# Fitting a nanobody to D-dopachrome decarboxylase

An aspartate sits on a helix of D-dopachrome decarboxylase, offering its negative charge to whatever approaches. The same helix presents a serine and a pair of histidines, while the end of another helix and nearby loops complete the site. This protein is our target, and our binder is a nanobody. Every structure and effect on binding here comes from computational prediction, and none has been measured.

The target sequence: MPFLELDTNLPANRVPAGLEKRLCAAAASILGKPADRVNVTVRPGLAMALSGSTEPCAQLSISSIGVVGTAEDNRSHSAHFFEFLTKELALGQDRILIRFFPLESWQIGKIGTVMTFL

The starting nanobody: ELQLVESGGGLVQAGGSLTVSCAASGDVFRIHLMGWSRQAPGKERELVAEIVDEDIIYYADTVKGRFTISRDNAKNTLYLQMNSLKPEDTAMYYCAARTYTDEYSFEYHWGQGTQVTVSG

The two are predicted to dock like this:
Amino acid sequence: MPFLELDTNLPANRVPAGLEKRLCAAAASILGKPADRVNVTVRPGLAMALSGSTEPCAQLSISSIGVVGTAEDNRSHSAHFFEFLTKELALGQDRILIRFFPLESWQIGKIGTVMTFL
Amino acid sequence: ELQLVESGGGLVQAGGSLTVSCAASGDVFRIHLMGWSRQAPGKERELVAEIVDEDIIYYADTVKGRFTISRDNAKNTLYLQMNSLKPEDTAMYYCAARTYTDEYSFEYHWGQGTQVTVSG
């Protein structure tokens, strides 16, 4: 069950409409997960500095049970998410960072319990 | 078991073109993505291109605009069309496939490689 959080200092009117749905579909393909298991949040208009600069930038946080636990997997994920994000946001590769957070099933609450018991 | 067999490598003059192919057989239904990596003598293996399905594509900056990756799912064959070849493109080219092992894990399969040598 992936969770994606995209933070950007781009104002909301500079973020393409429907980005959350397209990012959900892209993440399902890139991470190899069912699209109905992908959760996306897009947060525009934030005060941000990336590598010491407040120029337009974005940060993507990816949390997932499985599939993000190795360098080789994450290198491939990073390659594809960068292609997606540079195209969608019109940002250079040096203005985007991605963080990966492996989750255990007990770290996700759902329906009053955790994913371990579902 | 999934097997990957590369072909099409060879010697080509600088500025020339070459297509390498990778035929996948066996458990092809478990393939999540395919790609090409290369390794020159004395260098680390580097990713060249990857494709998810037929339309989510990555290229390394060093080959962008010159190389084209494509995948024929009916034939289970991956292609890399290499144009405007340079001596620095000389390397062993490896086909790779990442397969699902379960809901949470991937496994990688590699071919034996095909040598591309760019003279001149």
């Amino acid at each position: 069950m992936p969770f994606l959080e995209l933070d950007t200092n781009l104002p909301a009117n500079r973020v393409p409409a429907g980005l959350e749905k397209r990012l959900c579909a892209a993440a399902a393909s890139i991470l190899g997960k069912p699209a109905d298991r992908v959760n996306v949040t897009v947060r525009p208009g934030l005060a941000m500095a990336l590598s010491g600069s407040t120029e337009p930038c974005a940060q993507l946080s990816i949390s997932s049970i499985g599939v993000v636990g190795t360098a080789e997997d994450n290198r491939s994920h990073s390659a594809h998410f960068f292609e997606f994000l540079t195209k969608e946001l019109a940002l250079g590769q040096d203005r985007i960072l991605i963080r990966f957070f492996p989750l255990e099933s007990w770290q996700i609450g759902k329906i009053g319990t955790v994913m371990t018991f579902l | 078991e999934l097997q990957l067999v590369e072909s099409g490598g060879g010697l080509v003059q600088a500025g020339g073109s070459l297509t390498v192919s990778c035929a996948a057989s066996g458990d092809v239904f478990r393939i999540h993505l395919m790609g090409w990596s290369r390794q020159a003598p004395g260098k680390e293996r580097e990713l060249v291109a990857e494709i998810v399905d037929e339309d989510i594509i990555y290229y390394a900056d060093t080959v962008k605009g010159r190389f084209t990756i494509s995948r024929d799912n009916a034939k289970n064959t991956l292609y890399l069309q290499m144009n405007s070849l340079k001596p620095e493109d000389t390397a062993m080219y490896y086909c790779a496939a990442r397969t699902y092992t379960d809901e949470y894990s991937f496994e990688y399969h590699w071919g034996q490689g095909t040598q591309v040598t760019v003279s001149g």

Residues are numbered sequentially along each chain, without an antibody numbering scheme.

In the starting model, the binder's CDR3 loop meets that aspartate, target Asp73, with Arg98 and Tyr108, and runs past target Lys33 and Val67. CDR2 lies across target Ser29, Ser76, Ala79 and His80. His32 in CDR1 hydrogen-bonds to the target backbone at Ser29 and Ile30, and framework Lys64 pairs with target Glu83.

## The helix from Glu72 to His80

Suppose a colleague expects weaker binding when we change binder Glu50 to Asn and Tyr108 to His. Is that so? Yes, predicted binding is far weaker than for the starting design.

Glu50 forms a salt bridge with target Arg75 and hydrogen-bonds to Ser76 and His80, while Tyr108 rests on target Glu72 and hydrogen-bonds to Asp73. Both replacements are shorter and may not reach these partners. The variant has no reliable placement on the target, however, and we cannot divide the blame.

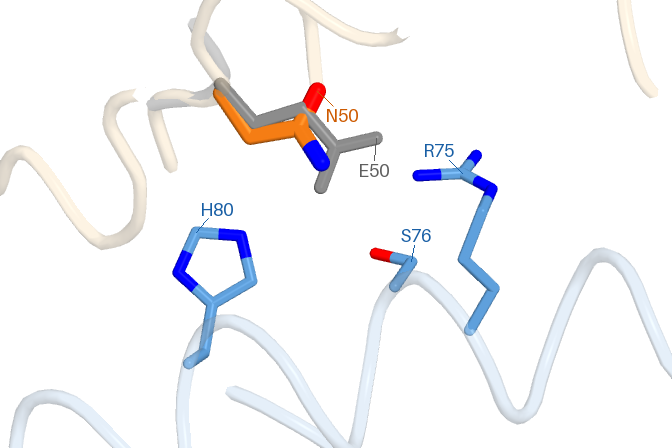
Glu50 to Asn, laid onto the earlier pose, with the old side chain gray, the new one orange, and target Arg75, Ser76 and His80 blue. Only one of the repeated predictions is pictured each time, with dashes for its possible hydrogen bonds; the description keeps to bonds found in a majority of the models.

Can a variant changing Arg98 to Leu and Tyr100 to Gln, both in CDR3, out-bind the starting design? No, it is predicted to fall far short.

Arg98 pairs with target Asp73 and hydrogen-bonds to the backbone of Ile30, and Tyr100 lies against target Gly32. Leucine offers neither a charge nor a side-chain hydrogen bond, which is a plausible cause, although the model gives no trustworthy pose in which to check.

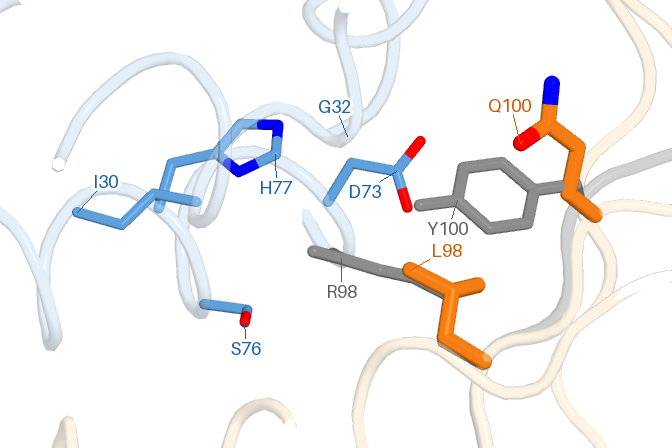
Arg98 to Leu and Tyr100 to Gln, laid onto the earlier pose near target Ile30, Gly32 and Asp73.

Would changing Glu50 to Ser and Val52 to Asn in CDR2 hurt how this binder sticks? Yes, it is predicted to hurt badly.

Val52 sits against target Ser29 and His80, so this trial puts a polar amide in a packing position while removing the neighbouring carboxylate. Either could matter, and the variant's position is too uncertain to show new contacts.

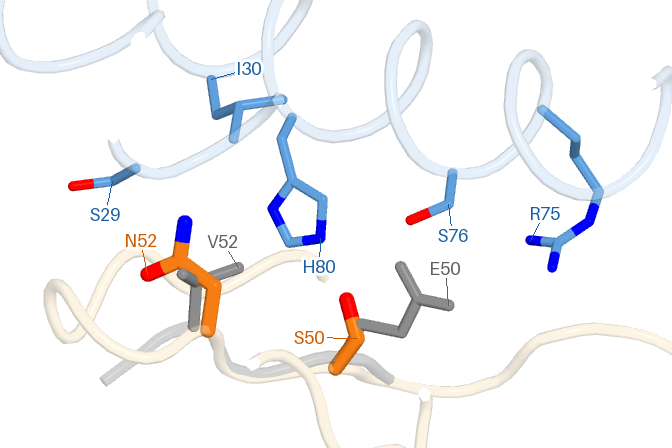
Glu50 to Ser and Val52 to Asn, laid onto the earlier pose near target Ser29, Arg75, Ser76 and His80.

## The Lys33 and Val67 loops and the neighbouring helices

How would changing binder Val52 to Ile and Tyr104 to Asp alter engagement with the target? It strengthens the predicted engagement, and this becomes the best design so far.

The larger isoleucine keeps target Ser29 and His80 and also reaches Ile30. In CDR3, Asp104 gives up tyrosine's packing against target Ile65 for a salt bridge with Lys33, while its backbone stays hydrogen-bonded to that of Val67. Both make chemical sense, and neither can claim the gain alone.

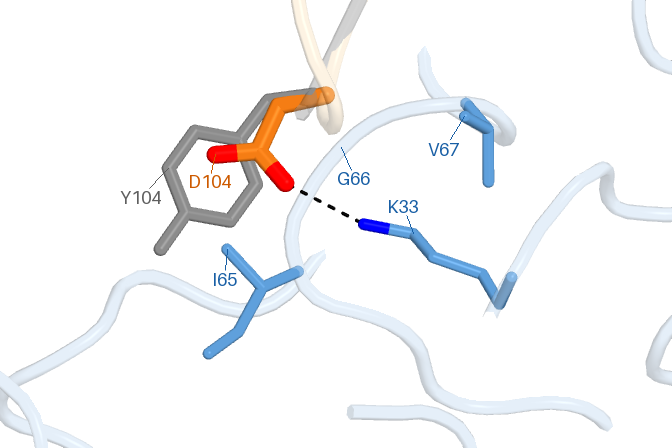
Tyr104 to Asp beside target Lys33, Ile65 and Val67.

Does binding survive intact if we change binder Glu50 to Gln and Tyr108 to Asn? No, it weakens greatly in the prediction.

In the best design so far, Glu50 hydrogen-bonds to target Ser76 and His80, now without the Arg75 bridge, and Tyr108 engages target Glu72 and Asp73. Glutamine keeps the length of glutamate without its charge, and asparagine lacks tyrosine's ring and reach. No dependable pose emerges to tell these losses apart.

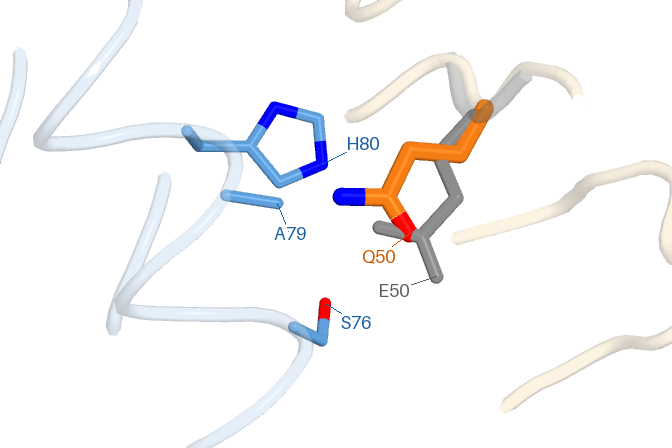
Glu50 to Gln, laid onto the earlier pose near target Ser76, Ala79 and His80.

Would you expect Tyr108 to Trp, on its own, to make a better or a worse binder? A better one, by prediction, and we carry it forward.

Tryptophan keeps the packing against target Glu72 and the hydrogen bond to Asp73. It loses a bond to the Glu72 backbone but spreads onto Ser76, and binder Phe106 gains contact with target Leu31. The broader ring probably helps by covering more helix while still offering a hydrogen-bond donor.

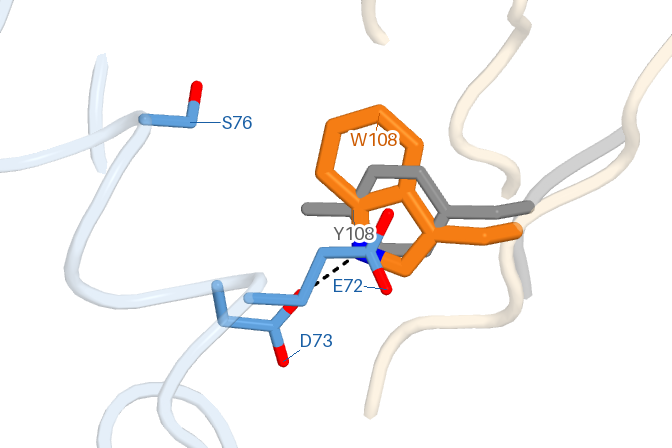
Tyr108 to Trp against target Glu72, Asp73 and Ser76.

Our colleague thinks that changing Tyr100 to Asn and Ser105 to Leu in CDR3 weakens binding. Do you agree? The prediction does: this variant binds more poorly than the best design so far.

Asn100 only grazes target Gly32, where the tyrosine lay. Ser105 brushed target Val67, and leucine finds no lasting partner. Binder Arg98 also loses its salt bridge with target Asp73, which suggests that the disturbance spreads along the loop.

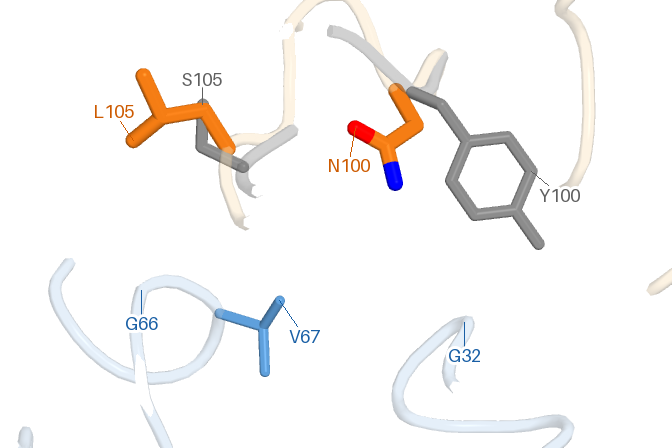
Tyr100 to Asn and Ser105 to Leu near target Gly32, Gly66 and Val67.

## Ser76, His80 and Asp73

Can a variant with only binder Glu50 changed to Asp out-bind the best design so far? No, its computed binding falls far short.

The charge is the same, but the side chain is one carbon shorter, and the hydrogen bonds to target Ser76 and His80 fade to marginal contact. Because this change stands alone, it is our clearest evidence that reach matters here.

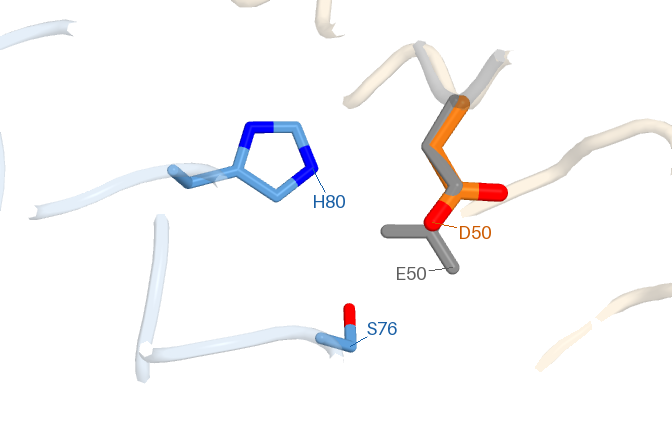
Glu50 to Asp facing target Ser76 and His80.

Would Arg98 to Gln hurt the binder's hold? Yes, it is expected to hurt.

Glutamine still hydrogen-bonds to target Asp73, but the salt bridge and the bond to the Ile30 backbone are gone. Binder His32 takes up that backbone while leaving target Gly32. A neutral donor seems only a partial substitute beside this carboxylate.

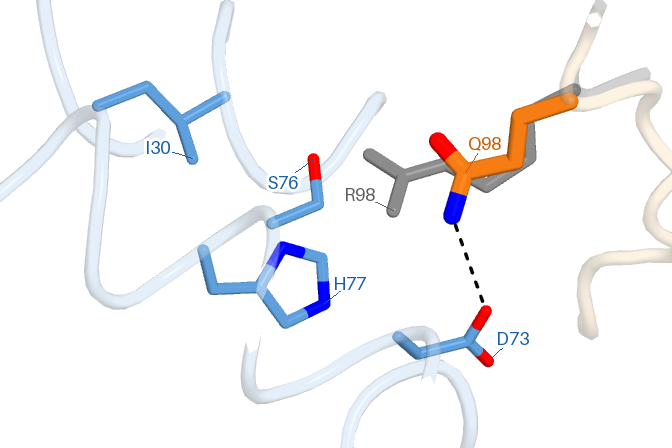
Arg98 to Gln near target Ile30 and Asp73.

How would binder Arg98 to Tyr affect engagement? It weakens the modelled engagement severely.

Arginine's links to target Ile30 and Asp73 give way to no clearly defined arrangement. A rigid, uncharged ring is presumably a poor stand-in for a flexible chain with a positive tip.

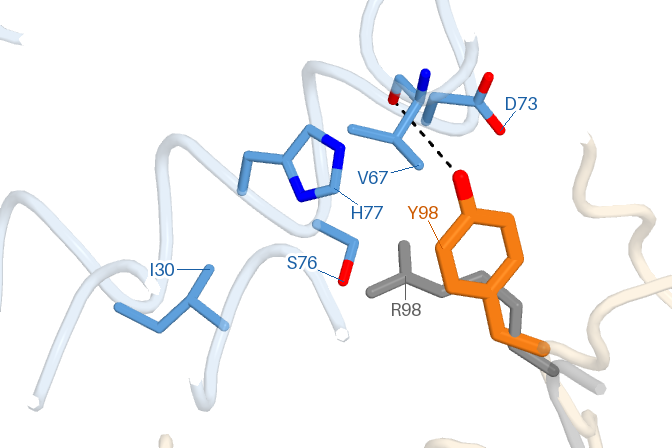
Arg98 to Tyr with target Ile30, Val67, Asp73 and His77.

## From Ser29 across to His77

Does binding come through intact when we change Ile56 to Leu in CDR2 and Thr101 to Val in CDR3? Yes, and it is predicted to improve, so both changes join the best design so far.

Ile56 only skims target Ser29 and His80, whereas leucine, branching farther from the backbone, settles against Ser29. Binder position 101 has no stable target contact before or after. The leucine offers the visible explanation, but valine could act through the shape of its loop.

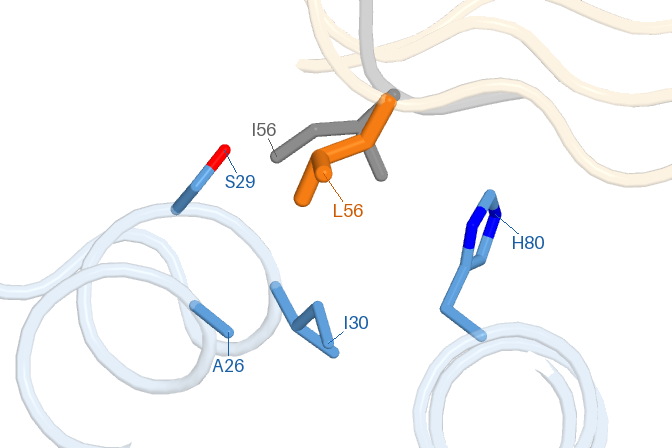
Ile56 to Leu near target Ala26, Ser29, Ile30 and His80.

What is your assessment of Phe106 to Tyr in CDR3: a better binder or a worse one? A worse one, according to the model.

Tyrosine keeps the packing against target Val67 and Asp73, adds His77, and hydrogen-bonds to the backbone of Leu31. Meanwhile binder Arg98 loses both its salt bridge and its backbone hydrogen bond with target Asp73. The added hydroxyl apparently costs a neighbour more than it earns.

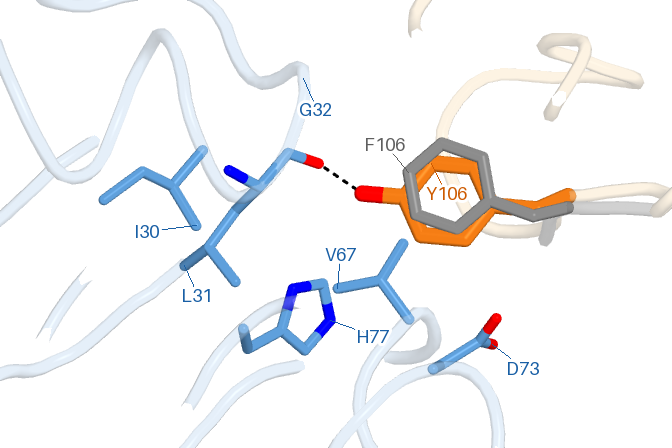
Phe106 to Tyr among target Leu31, Val67, Asp73 and His77.

Is it true, as our colleague suspects, that changing binder Leu56 back to Ile together with Arg98 to Tyr gives poorer binding? Yes, far poorer in the prediction.

This time the tyrosine can be placed: it hydrogen-bonds to target Asp73 and the Val67 backbone and lies against Asp73 and His77, but it cannot form a salt bridge. Ile56 again only skims target Ser29 and His80. Binder Ile52, Tyr100 and Phe106 each lose some packing, and gains at His32, Glu50 and Asp104 evidently do not compensate.

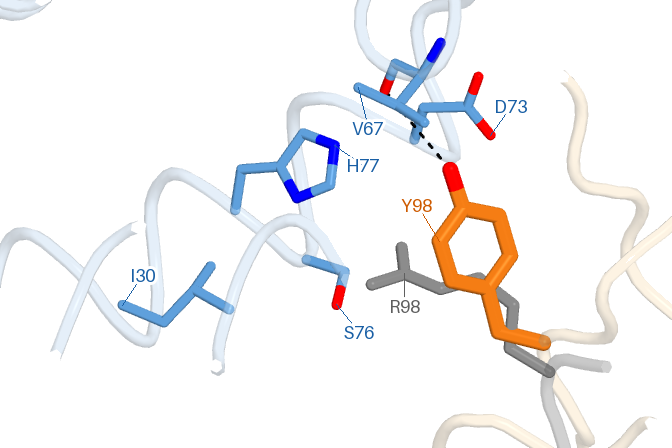
Arg98 to Tyr beside target Ile30, Val67, Asp73 and His77.

## Ala79 and Asp73 along the helix

Can changing Tyr58 to Trp in CDR2 and Glu107 to Lys in CDR3 beat the best design so far? No, predicted binding is about level, and we keep neither.

Tryptophan retains the contact with target Ala79, hydrogen-bonds to its backbone and reaches His80. Binder position 107 holds no lasting contact either way. Binder Leu47 gains target Arg75, but Ile52 leaves target Ser29 and Arg98 loses its bonds to the target backbone, so gains and losses may cancel.

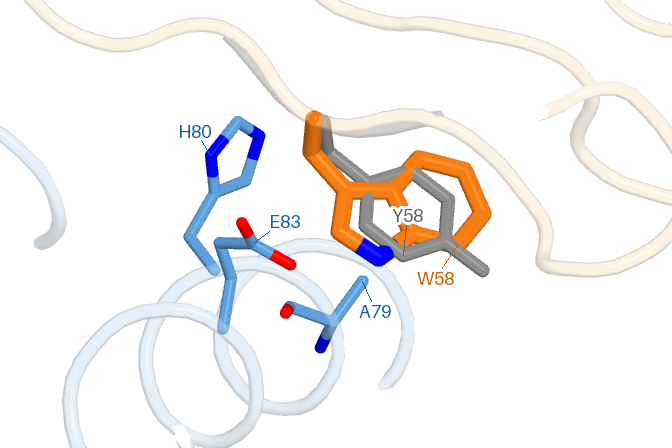
Tyr58 to Trp beside target Ala79, His80 and Glu83.

Would Arg98 to Lys hurt how the binder sticks? Yes, it is predicted to hurt.

Lysine keeps the salt bridge with target Asp73 but drops the hydrogen bonds to the backbones of Ile30 and Asp73, and binder His32 slips off target Gly32. Arginine's broad, branched tip seems to offer more than charge. Those backbone bonds may not be the whole reason, since the previous trial loses them and still ties.

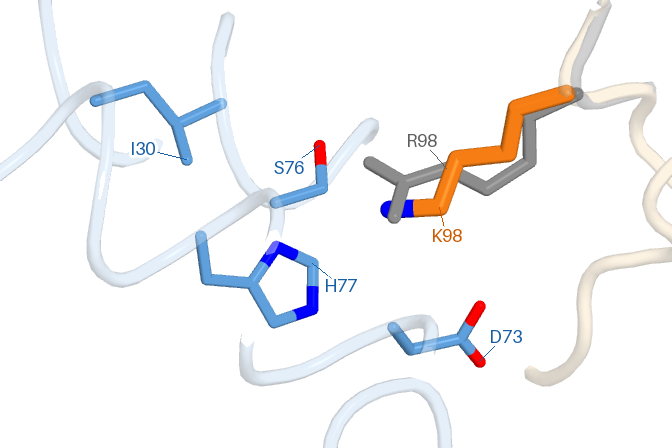
Arg98 to Lys near target Ile30 and Asp73.

## The rim of the interface

How would changing Asp53 to His and Leu56 to Met in CDR2 affect engagement? It leaves computed engagement about the same, and the best design so far stands.

Binder position 53 only brushes target Ser29 with either side chain. Methionine exchanges leucine's contact with target Ser29 for Ala26 and Ile30, which looks like an even trade along the same helix.

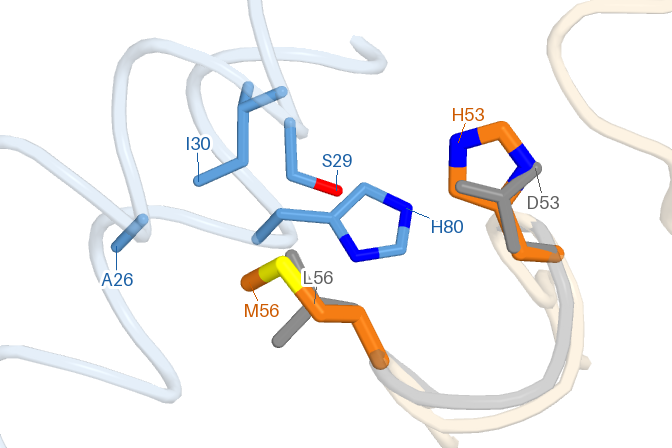
Leu56 to Met and Asp53 to His near target Ala26, Ser29 and Ile30.

Does binding survive Thr99 to Val in CDR3? Yes, it is predicted to stay essentially intact, with no gain to carry forward.

The side chains are similar in shape and neither makes lasting contact with the target, so the hydroxyl probably contributes little.

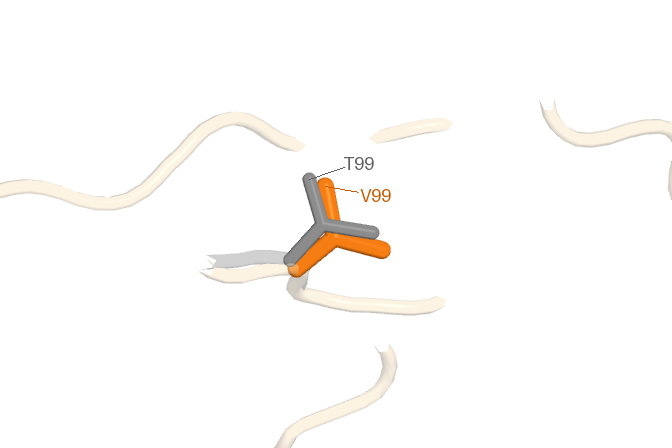
Thr99 to Val, with no target residue close enough to be drawn.

Would you judge that Tyr58 to Leu with Trp108 to Lys makes a better or a worse binder? The prediction says a worse one.

Leu58 keeps target Ala79 and adds His80 and Glu83. Lys108 forms a salt bridge with target Glu72 but gives up tryptophan's packing and its hydrogen bond to Asp73. Binder Leu56, Lys64 and Arg98 also lose their links to target Ser29, Glu83 and Ile30, respectively. The missing ring is a reasonable suspect, though either change could contribute.

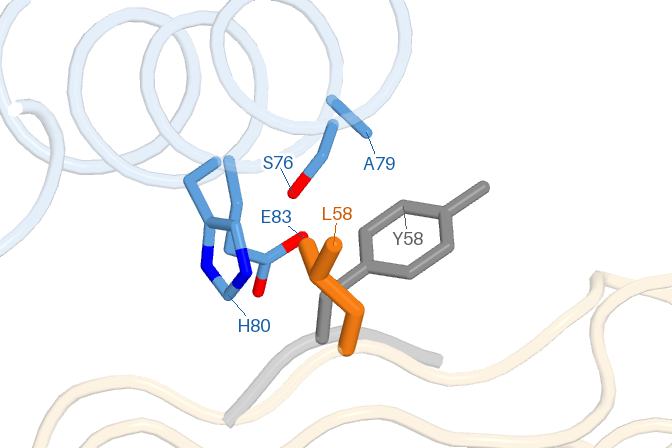
Tyr58 to Leu beside target Ala79, His80 and Glu83.

Does the binder with Asp104 changed to Asn hold on more poorly, as our colleague believes? No, predicted binding is comparable, and Asp104 stays.

The salt bridge with target Lys33 becomes a hydrogen bond, and the backbone pairing with Val67 persists. A negative charge therefore appears dispensable here, which cautions us against crediting that bridge for the earlier gain.

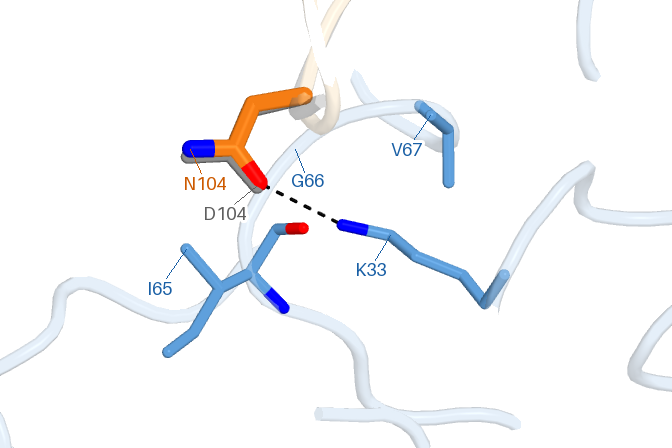
Asp104 to Asn beside target Lys33 and Val67.

## The whole interface

The best design overall changes Val52 to Ile, Ile56 to Leu, Thr101 to Val, Tyr104 to Asp and Tyr108 to Trp. It is predicted to bind far better than the start, and its interface is modelled with confidence.

Its sequence: ELQLVESGGGLVQAGGSLTVSCAASGDVFRIHLMGWSRQAPGKERELVAEIIDEDLIYYADTVKGRFTISRDNAKNTLYLQMNSLKPEDTAMYYCAARTYVDEDSFEWHWGQGTQVTVSG

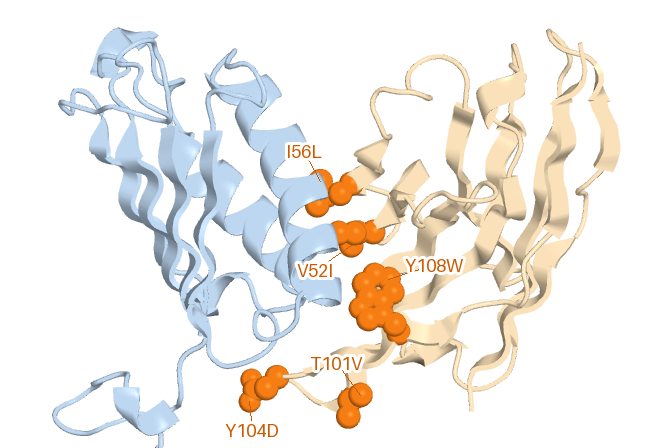
The final complex, with the target pale blue, the binder pale orange, and side chains that differ from the start as orange spheres.

So what does this target want? The predictions favor arginine at binder position 98, pairing with target Asp73 and reaching the Ile30 backbone, and glutamate at 50, long enough to meet target Ser76 and His80. Every variant that replaces either fares worse, even when the charge is preserved.

Around these, they favor tryptophan at binder position 108, over target Glu72, Asp73 and Ser76, and phenylalanine at 106, against target Val67. Paired changes give softer support to isoleucine at 52, leucine at 56 and tyrosine at 100, which together cover the target from Ser29 to Gly32. Binder position 104 accepts aspartate or asparagine while its backbone pairs with target Val67, and positions 53, 99 and 107 appear tolerant of the changes tried.

The predictions argue against shortening Glu50, placing a smaller polar or charged residue at 108, or adding a hydroxyl at 106. More generally, they disfavor new contacts that come at the expense of the salt bridge between binder Arg98 and target Asp73.